The binder covers one face of a helix on archease, an archaeal protein, and reaches the strands and loops beside it. Along this target helix, nonpolar side chains lie among glutamates, an arginine and a lysine. The binder is a 70-residue miniprotein that starts out meeting this surface mainly through its second helix. All structures and outcomes here come from structure prediction, and no binding is measured.

Target: MRLSDKEEQEKRFKFLEHTADAYIEARGESLEEAYANAAIAMFQVMTETSKVEPKTEESIEVEGKDLSSLLYSWLEELLVRHEIKNRLYSKFHIEIIEAQRESYRLKAKIYGEDFNSKKHPSKTEVKAVTFHMMEIDQSGDQNRIRFVLDL

Starting binder: QEEYEEEDIPYKKPNKETAKEIKEQNPGLTEEDLLDIRRTMREFDRRRRERGDDDDDDDERLILRVPRRQ

In silico complex, binder last:
């Protein structure tokens, strides 16, 4: 389309950039398992996790004033490490989620490898974890969490 | 261990090249320092979204304090 044709079109209408959100439900028999499965789901958005070898171990500790803030901090820390270390993760072992006096603490080991463009598909970039529609439900026979990723 | 100082840097929306750019612009920082910088950038971006400042100009500056290593 020529530049002049684009200018005429924009007087009548324009297409706005639309970022498709990812709405994820993760489950587990324990809260730890549900939070680990949330992390797997987030990396499945970005790549094919079955192609990410769990070679390199990293230790993580995060806190939150409540379980939703803890989930946010957990997933955001993974994104920070993904970006800074240029690494993808495929295995998440949450050692414990424990209530403290006025907060929750999460300790974990995570496993992955350095990004390799010949091995790891680049699917969709995750810009942010959001609190939008975030739910943590422990009332049933499984722990269920729901959250939205900004893409 | 040297004292840490405030660094005044231009804010730029992160992407997959952001880590490479941070490292190139700051060759003396450790990986833990880079993680802290990125955590600060993401928290800054979150707070801006919560304030409703969606039309942020690209000239915003971010002041970082890099804590001492433990």
């Amino acid at each position: 389309m020529r530049l002049s044709d684009k200018e005429e079109q924009e007087k009548r209408f324009k297409f706005l950039e639309h970022t498709a959100d990812a709405y994820i439900e993760a489950r587990g028999e324990s809260l730890e398992e549900a939070y680990a499965n949330a992390a797997i789901a987030m990396f499945q958005v970005m790549t094919e996790t079955s192609k990410v070898e769990p070679k390199t171990e990293e230790s993580i500790e995060v806190e939150g004033k409540d379980l939703s803030s803890l989930l946010y901090s957990w997933l955001e820390e993974l994104l920070v490490r993904h970006e800074i270390k240029n690494r993808l993760y495929s295995k998440f072992h949450i050692e414990i989620i424990e209530a403290q006096r006025e907060s929750y603490r999460l300790k974990a080991k995570i496993y992955g490898e350095d990004f390799n463009s010949k091995k790891h598909p680049s699917k969709t970039e995750v810009k942010a974890v959001t609190f939008h529609m975030m739910e943590i439900d422990q009332s049933g026979d499984q722990n269920r969490i729901r959250f939205v990723l900004d893409l | 261990q040297e004292e840490y100082e405030e660094e005044d840097i231009p804010y730029k929306k992160p992407n997959k090249e952001t880590a490479k750019e941070i490292k190139e612009q700051n060759p003396g920082l450790t990986e833990e320092d880079l993680l802290d910088i990125r955590r600060t950038m993401r928290e800054f971006d979150r707070r801006r979204r919560e304030r409703g400042d969606d039309d942020d100009d690209d000239d915003e500056r971010l002041i970082l304090r890099v804590p001492r290593r433990q």

Each mutant is made from the running best, initially the starting binder, and compared with it. Mutated residues always belong to the binder, and the partners they touch belong to the target.

## Mutant 1

What comes of glutamine in place of Glu2 and arginine in place of Lys13, two loop residues without lasting target contacts?

Result: Computed binding goes up, and this becomes the running best. The binder shifts, but neither new residue settles against the target, so the contacts leave the gain unexplained.

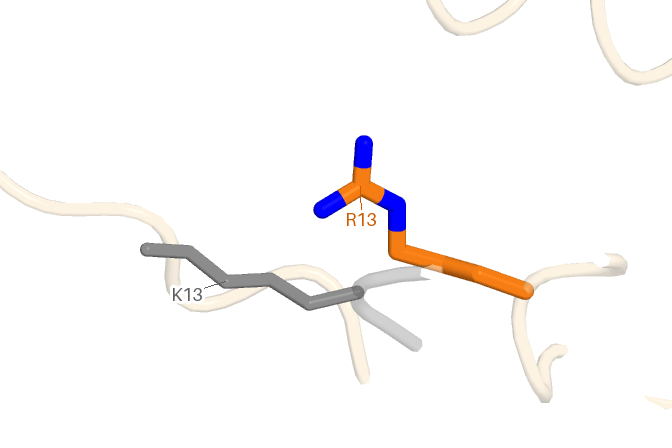
Arginine in place of Lys13, with the old side chain gray and the new orange; target residues, blue in other close-ups, are out of range. These views use one predicted model apiece and draw its polar contacts as dashes; the text counts only contacts that most of the models share.

## Mutant 2

Arg38 in helix 2 lies against the target's Val80 and Ile84 and forms a salt bridge with Glu83. Loop residue Pro14 grazes Ile84, and Glu21 in helix 1 has no regular partner. What about leucine in place of Arg38, alanine in place of Pro14 and glutamine in place of Glu21?

Result: The mutant scores below the running best. The binder moves, with Leu38 against Val80, Glu83 and Ile84, and Ala14 brushing Glu83. The salt bridge is gone, but any of the mutations could be responsible.

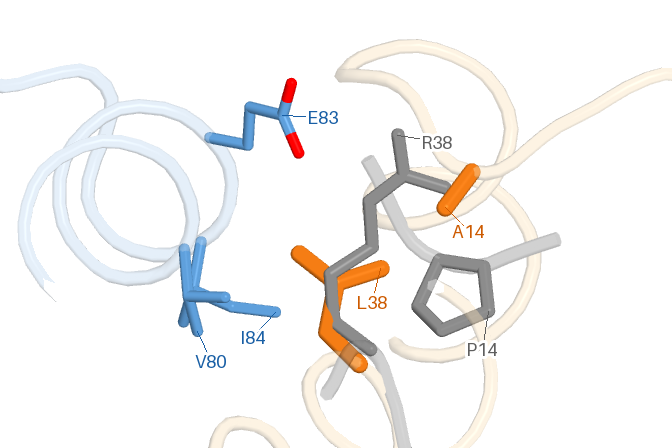
Leucine in place of Arg38 and alanine in place of Pro14, with target Val80, Glu83 and Ile84.

## Mutant 3

Lys16 in helix 1 hydrogen-bonds to the target's His82 and Glu83 backbone and pairs with Glu125, while neighboring Asn15 skims Glu83 and Ile84. Glu31 in helix 2 forms a salt bridge with Lys85. How do histidine in place of Asn15, arginine in place of Lys16 and glutamine in place of Glu31 fare?

Result: They are expected to reduce affinity. In a shifted pose, His15 and Arg16 lose touch, and Gln31 meets Lys85 without a charge pair. The lost polar contacts are a plausible cause.

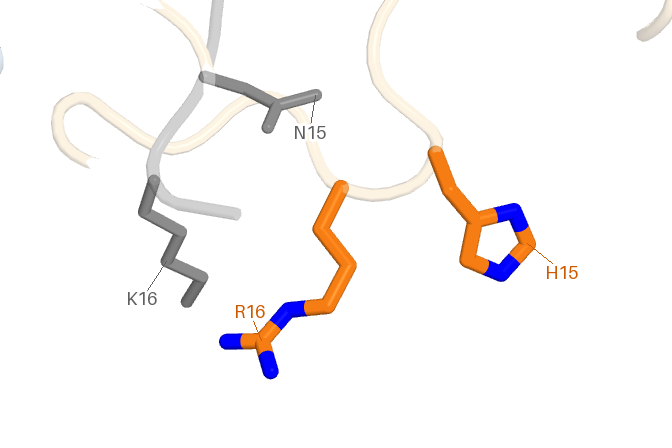
Arginine in place of Lys16 and histidine in place of Asn15, with no target residue in range.

## Mutant 4

In helix 2, Leu34 rests on the target's Ile84, and Arg38 touches Val80, Glu83 and Ile84. Ile9 in strand 1 has no stable contact. What follows from lysine in place of Ile9, tyrosine in place of Leu34 and methionine in place of Arg38?

Result: The set is predicted to stabilize the complex and is carried forward. Tyr34 lies on Ile84 and Met38 on Val80 and Ile84, while the binder resettles with its Lys16 against His82. The salt bridge at position 38 appears dispensable, and flexible, nonpolar methionine may suit this patch, though its share is not isolated.

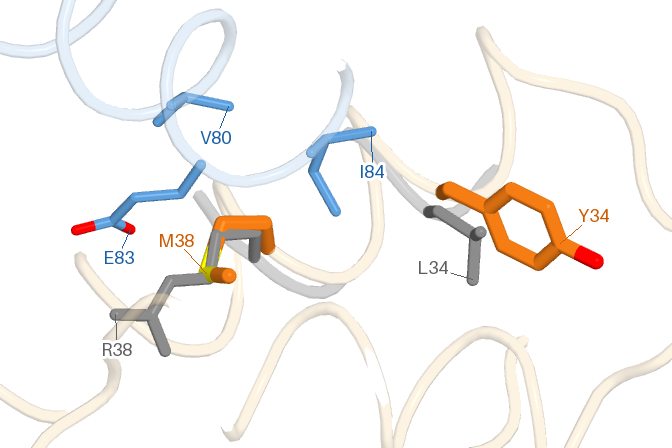
Methionine in place of Arg38 and tyrosine in place of Leu34, with target Val80, Glu83 and Ile84.

## Mutant 5

Lys16 now engages the target's His82 and Glu83, and Glu50 in helix 2 just reaches Phe131. What happens with isoleucine in place of Lys16 and leucine in place of Glu50?

Result: Computed binding goes down sharply. Neither replacement holds a contact, the pose changes, and binder Arg42 leaves Leu79. Isoleucine probably lacks the reach and polar tip that lysine offers His82.

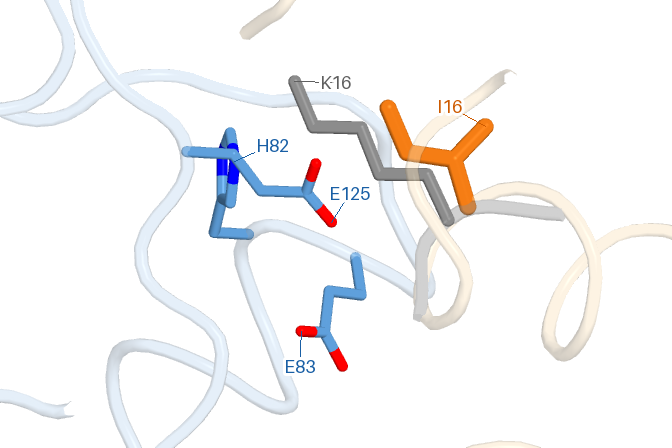
Isoleucine in place of Lys16, with target His82, Glu83 and Glu125.

## Mutant 6

What about phenylalanine in place of Glu31, the salt-bridge partner of target Lys85, with methionine in place of Glu50, which grazes Phe131?

Result: This mutant is far inferior by the score. Phe31 touches Arg81, Ile84 and Lys85, Met50 finds no partner, and binder Met38 loses Val80. Binder Arg13 also nears the similarly charged Lys127. Added packing may not repay the lost salt bridge, although losing Glu50 could matter too.

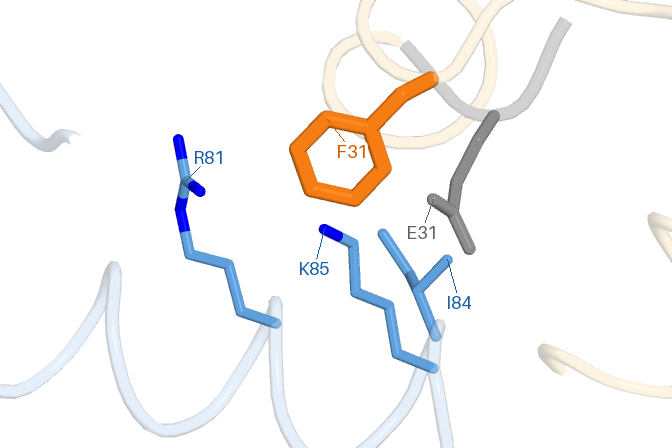
Phenylalanine in place of Glu31, with target Arg81, Ile84 and Lys85.

## Mutant 7

Arg42 in helix 2 bridges the target's Glu76 and Glu83, leans on Leu79 and hydrogen-bonds to the Lys127 backbone. Lys16 meets His82 and Glu83. What do leucine in place of Arg42 and asparagine in place of Lys16 do?

Result: The pair scores far below the running best. The binder cannot be placed reliably, so its contacts are unknown. A likely contributor is that leucine can make none of arginine's polar links.

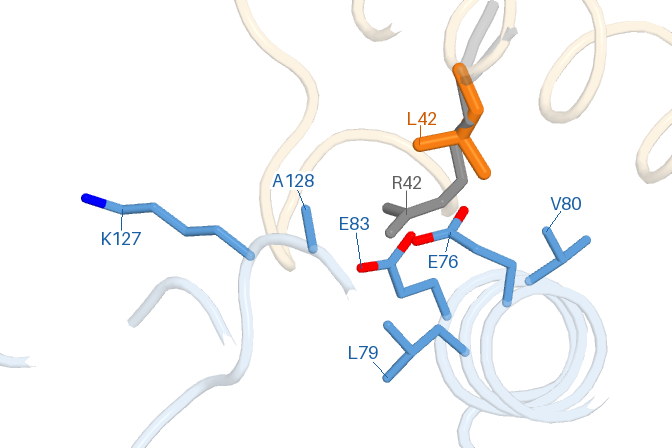
Leucine in place of Arg42, overlaid on the earlier pose with target Glu76, Leu79, Glu83 and Lys127.

## Mutant 8

In the running best, Arg13 now forms a salt bridge with target Asp150, and Glu50 brushes Phe131. How does the binder fare with lysine in place of Arg13 and tyrosine in place of Glu50?

Result: Computed binding goes down. Tyr50 lies against Phe131 and hydrogen-bonds to its backbone, but Lys13 holds no contact and binder Lys23 stops packing against Ile84. Those losses may outweigh the gain.

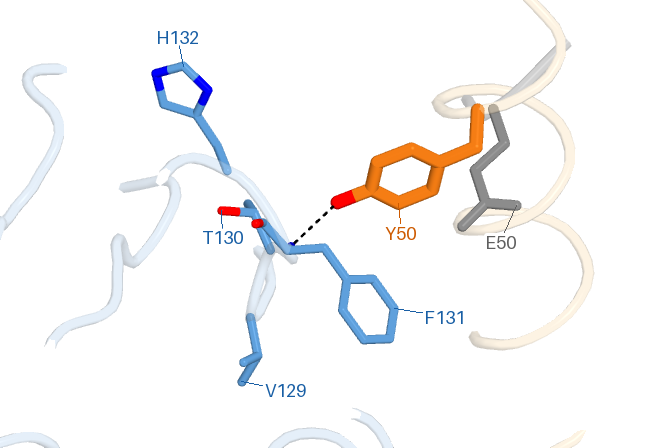
Tyrosine in place of Glu50, with target Val129, Thr130, Phe131 and His132.

## Mutant 9

Leu35 in helix 2 covers the target's Val80, Arg81 and Ile84, and Met38 shares Val80 and Ile84. What comes of methionine in place of Leu35 and tyrosine in place of Met38?

Result: Predicted affinity is essentially unchanged, and the running best stays. Met35 adds Lys85 and Tyr38 adds a hydrogen bond to Glu83, while binder Lys16 and Lys23 lose packing. Gains and losses may cancel.

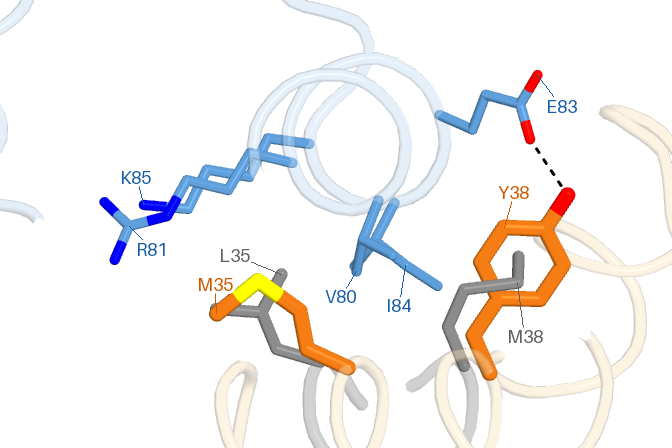
Methionine in place of Leu35 and tyrosine in place of Met38, with target Val80, Arg81, Glu83, Ile84 and Lys85.

## Mutant 10

Neither Glu5 in strand 1 nor Thr40 in helix 2 keeps contact with the target. What about valine in place of Glu5 and glutamine in place of Thr40?

Result: The pair is expected to enhance affinity and joins the running best. The new residues also stay off the target, so the contacts offer no explanation.

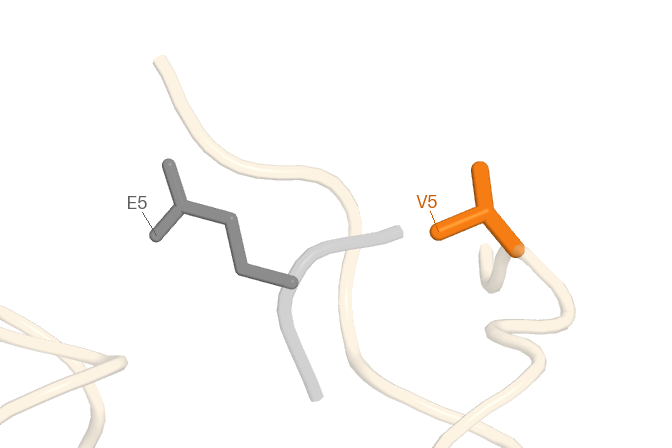
Valine in place of Glu5, with no target residue nearby.

## Mutant 11

What is the effect of valine in place of Glu7 in strand 1 and serine in place of Asp54 in a loop, both sites without a regular target partner?

Result: The mutant scores level with the running best and is set aside. Neither replacement gains a contact, though binder Met38 now touches Glu83.

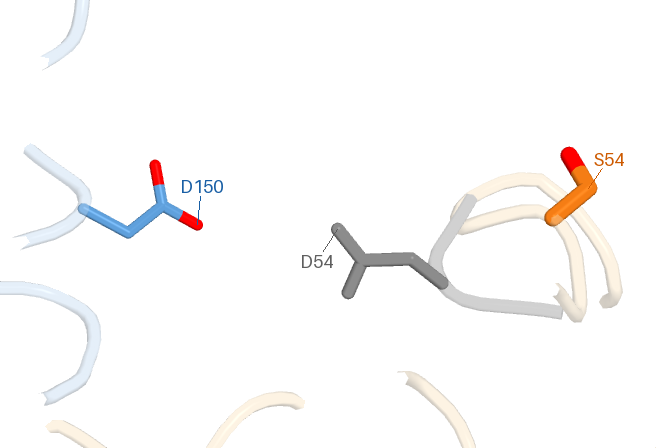
Serine in place of Asp54, with target Asp150.

## Mutant 12

Further along helix 2, Arg46 lies against the target's Tyr72, and Arg49 skims Tyr72, Ala128, Val129, Thr130 and Asp150. What follows from leucine in place of Arg46 and tyrosine in place of Arg49?

Result: They are predicted to destabilize the complex greatly. Leu46 meets Ser69, Tyr72 and Phe131, and Tyr49 meets Phe131. The binder moves, its Glu31 losing the Lys85 salt bridge and its Met38 leaving Ile84. The new packing may draw it away from a better position.

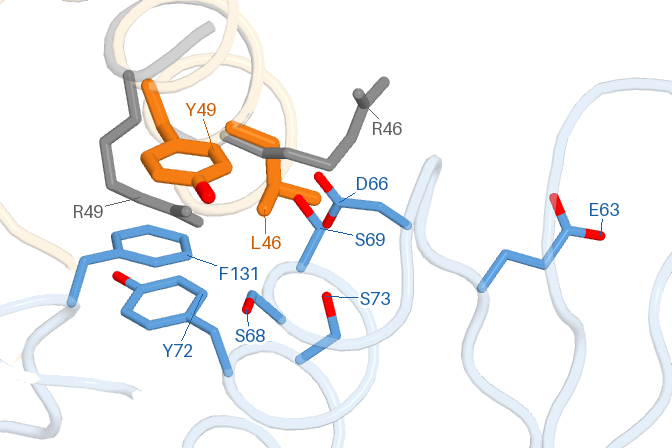
Leucine in place of Arg46 and tyrosine in place of Arg49, with target residues including Ser69, Tyr72 and Phe131.

## Mutant 13

Tyr34 touches target Ile84, Arg42 pairs with Glu76 and Glu83 and contacts Leu79, Val80 and Lys127, and Asp54 has no partner. How do histidine in place of Tyr34, glutamine in place of Arg42 and alanine in place of Asp54 fare?

Result: Computed binding goes down steeply. His34 keeps Ile84 and Ala54 stays free, but Gln42 only grazes Glu76 and Val80. This suggests that polarity without positive charge is insufficient between the two glutamates.

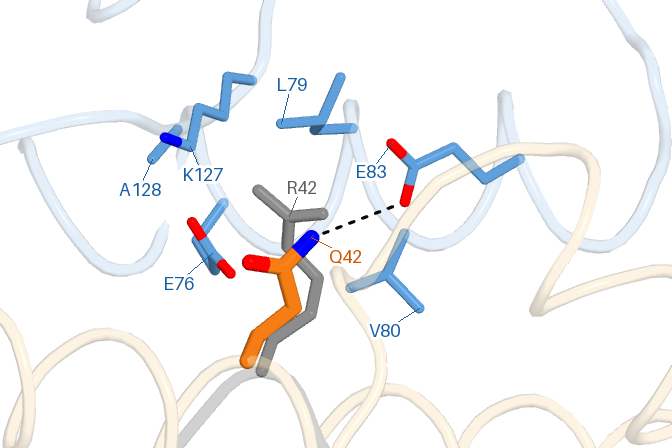
Glutamine in place of Arg42, with target Glu76, Val80, Glu83 and Lys127.

## Mutant 14

Asn15 lightly touches the target's Glu83 and Glu125, and Arg46 rests on Tyr72. What happens with tyrosine in place of Asn15 and valine in place of Arg46?

Result: By the score, the mutant is far inferior. Val46 retains Tyr72 and Tyr15 has no lasting contact, but the binder shifts, parting its Lys16 from His82 and its Ala19 from Glu83 and Ile84. Perhaps a shorter side chain reaches Tyr72 only at a cost elsewhere.

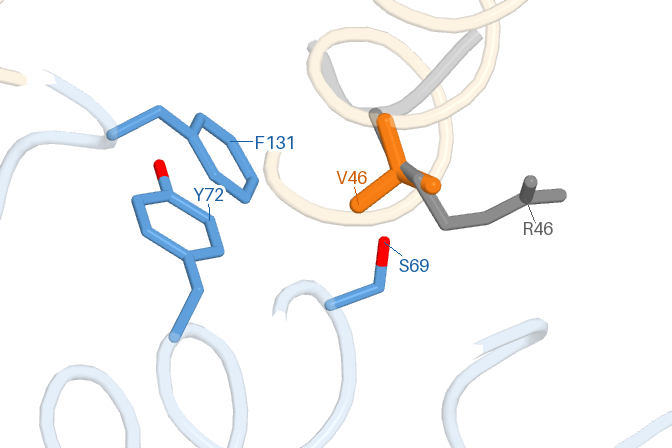
Valine in place of Arg46, with target Ser69, Tyr72 and Phe131.

## Mutant 15

Pro14 grazes target Glu83, Glu31 pairs with Lys85, and Arg49 skims the surface around Tyr72 and Val129. What about alanine in place of Pro14, arginine in place of Glu31 and asparagine in place of Arg49?

Result: The set is expected to reduce affinity greatly. In an altered pose, Arg31 hydrogen-bonds to the Lys85 backbone but sits near target Arg87. Ala14 brushes Val80, Asn49 brushes Glu63 and Gly64, and binder Lys16 leaves His82 and Glu83. Trading attraction for repulsion at position 31 probably contributes.

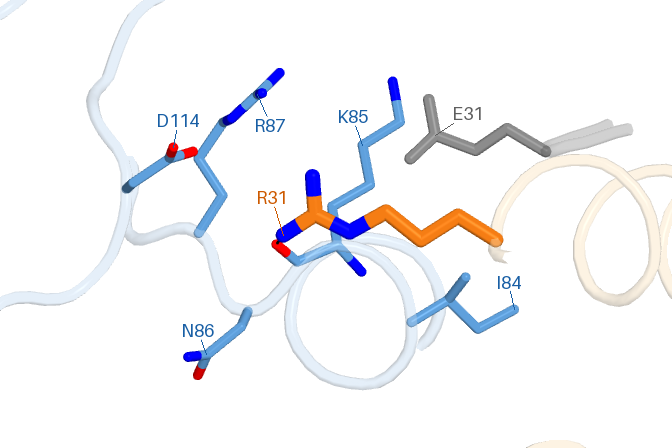
Arginine in place of Glu31, with target Ile84, Lys85, Asn86 and Arg87.

## Mutant 16

Ile63 in strand 2 and loop residue Arg68 lie outside the interface. What do arginine in place of Ile63 and lysine in place of Arg68 do?

Result: Computed binding holds about steady, and neither is kept. Both remain off the target, though binder Arg13 approaches the positive Lys127.

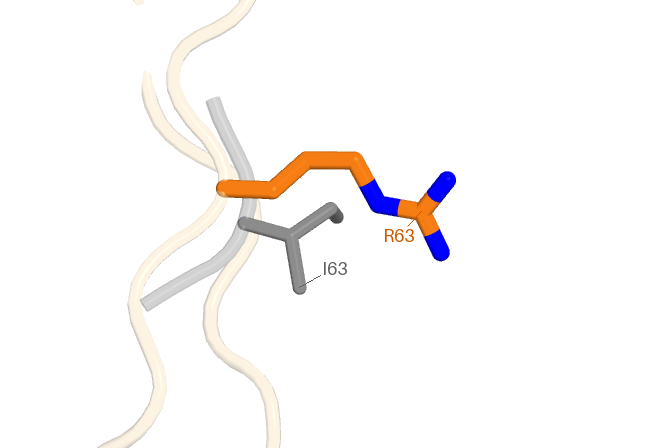
Arginine in place of Ile63, with no target residue nearby.

## Mutant 17

Lys20 in helix 1, like Ile63, has no lasting target contact. What comes of glutamine in place of Lys20 with arginine in place of Ile63?

Result: The mutant roughly ties with the running best, which stays. Neither new side chain engages the target, probably explaining the tie.

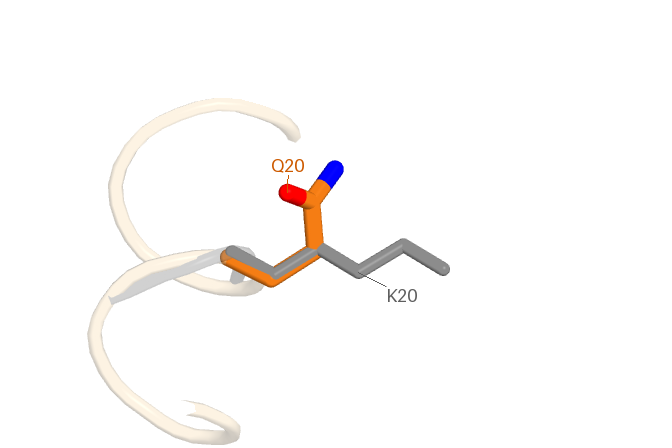
Glutamine in place of Lys20, with no target residue in range.

## Mutant 18

How does valine in place of Glu7 combine with glutamine in place of Lys20, both outside the interface?

Result: Expected affinity is much the same, and the pair is dropped. Both sites remain free, and binder Met38 again touches Glu83 without apparent benefit.

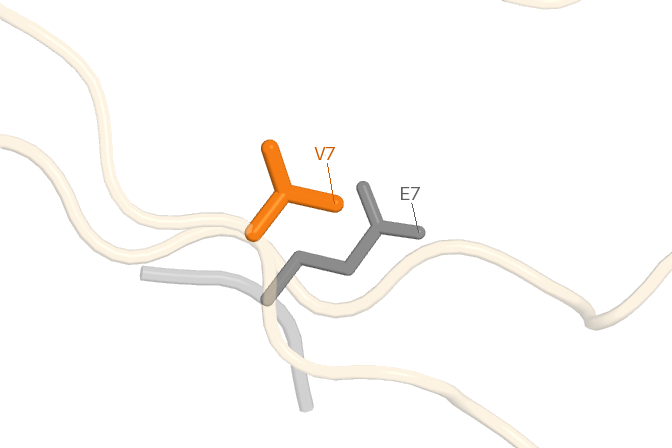
Valine in place of Glu7, with no target residue nearby.

## Mutant 19

Neither Lys20 nor Leu62 in strand 2 has a regular target partner. What follows from glutamine in place of Lys20 and isoleucine in place of Leu62?

Result: The score hardly moves, and the running best stands. This is consistent with neither replacement engaging the target.

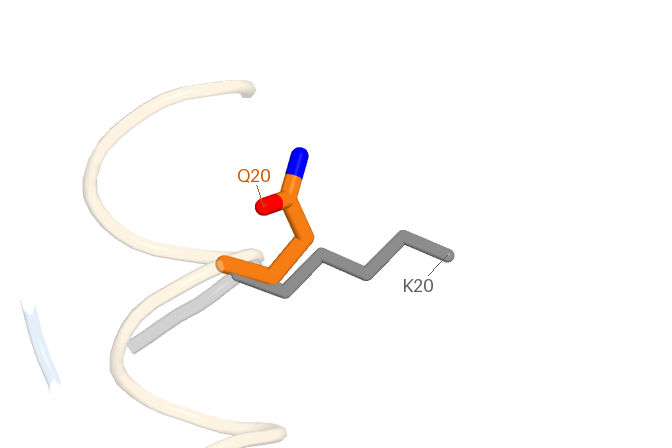
Glutamine in place of Lys20, with no target residue close enough to draw.

## The overall best

Mutant 10, which also carries the mutations of mutants 1 and 4, is the overall best. It scores far above the starting binder, and its interface is predicted with confidence.

Final binder: QQEYVEEDKPYKRPNKETAKEIKEQNPGLTEEDYLDIMRQMREFDRRRRERGDDDDDDDERLILRVPRRQ

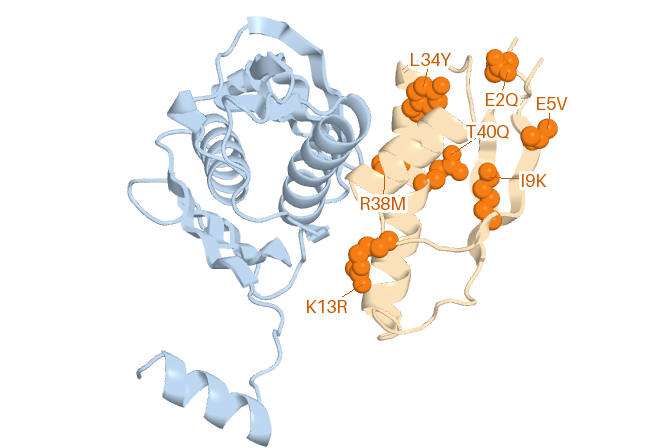
The final complex, with the target pale blue, the binder pale orange and side chains that differ from the start as orange spheres.

## What does this target want from a binder?

The predictions favor a helix that covers the target's Val80 and Ile84 with nonpolar or aromatic side chains, here Tyr34, Leu35 and Met38. Methionine at 35 with tyrosine at 38 does about as well. The binder's first helix completes the cover, with Ala19 against Glu83 and Ile84 and Lys23 hydrogen-bonded to the Ile84 backbone.

Around that patch, they favor charged binder residues: Arg42 between Glu76 and Glu83, Glu31 opposite Lys85, Lys16 along His82 and Glu83, and Arg46 on Tyr72. Every mutant replacing one of these scores lower, although each carries other mutations, so individual roles are inferred. Binder Arg39 also pairs with Glu77 but is never varied.

The predictions disfavor shortening or neutralizing those tested charged residues, or reversing the charge at 31, even when new packing appears. Mutants with nonpolar or aromatic residues in place of Glu50 also fare poorly. Away from the interface, most mutations make little difference and a few help for reasons the contacts do not reveal, so the favored course is to explore there while preserving the nonpolar center and its charged rim.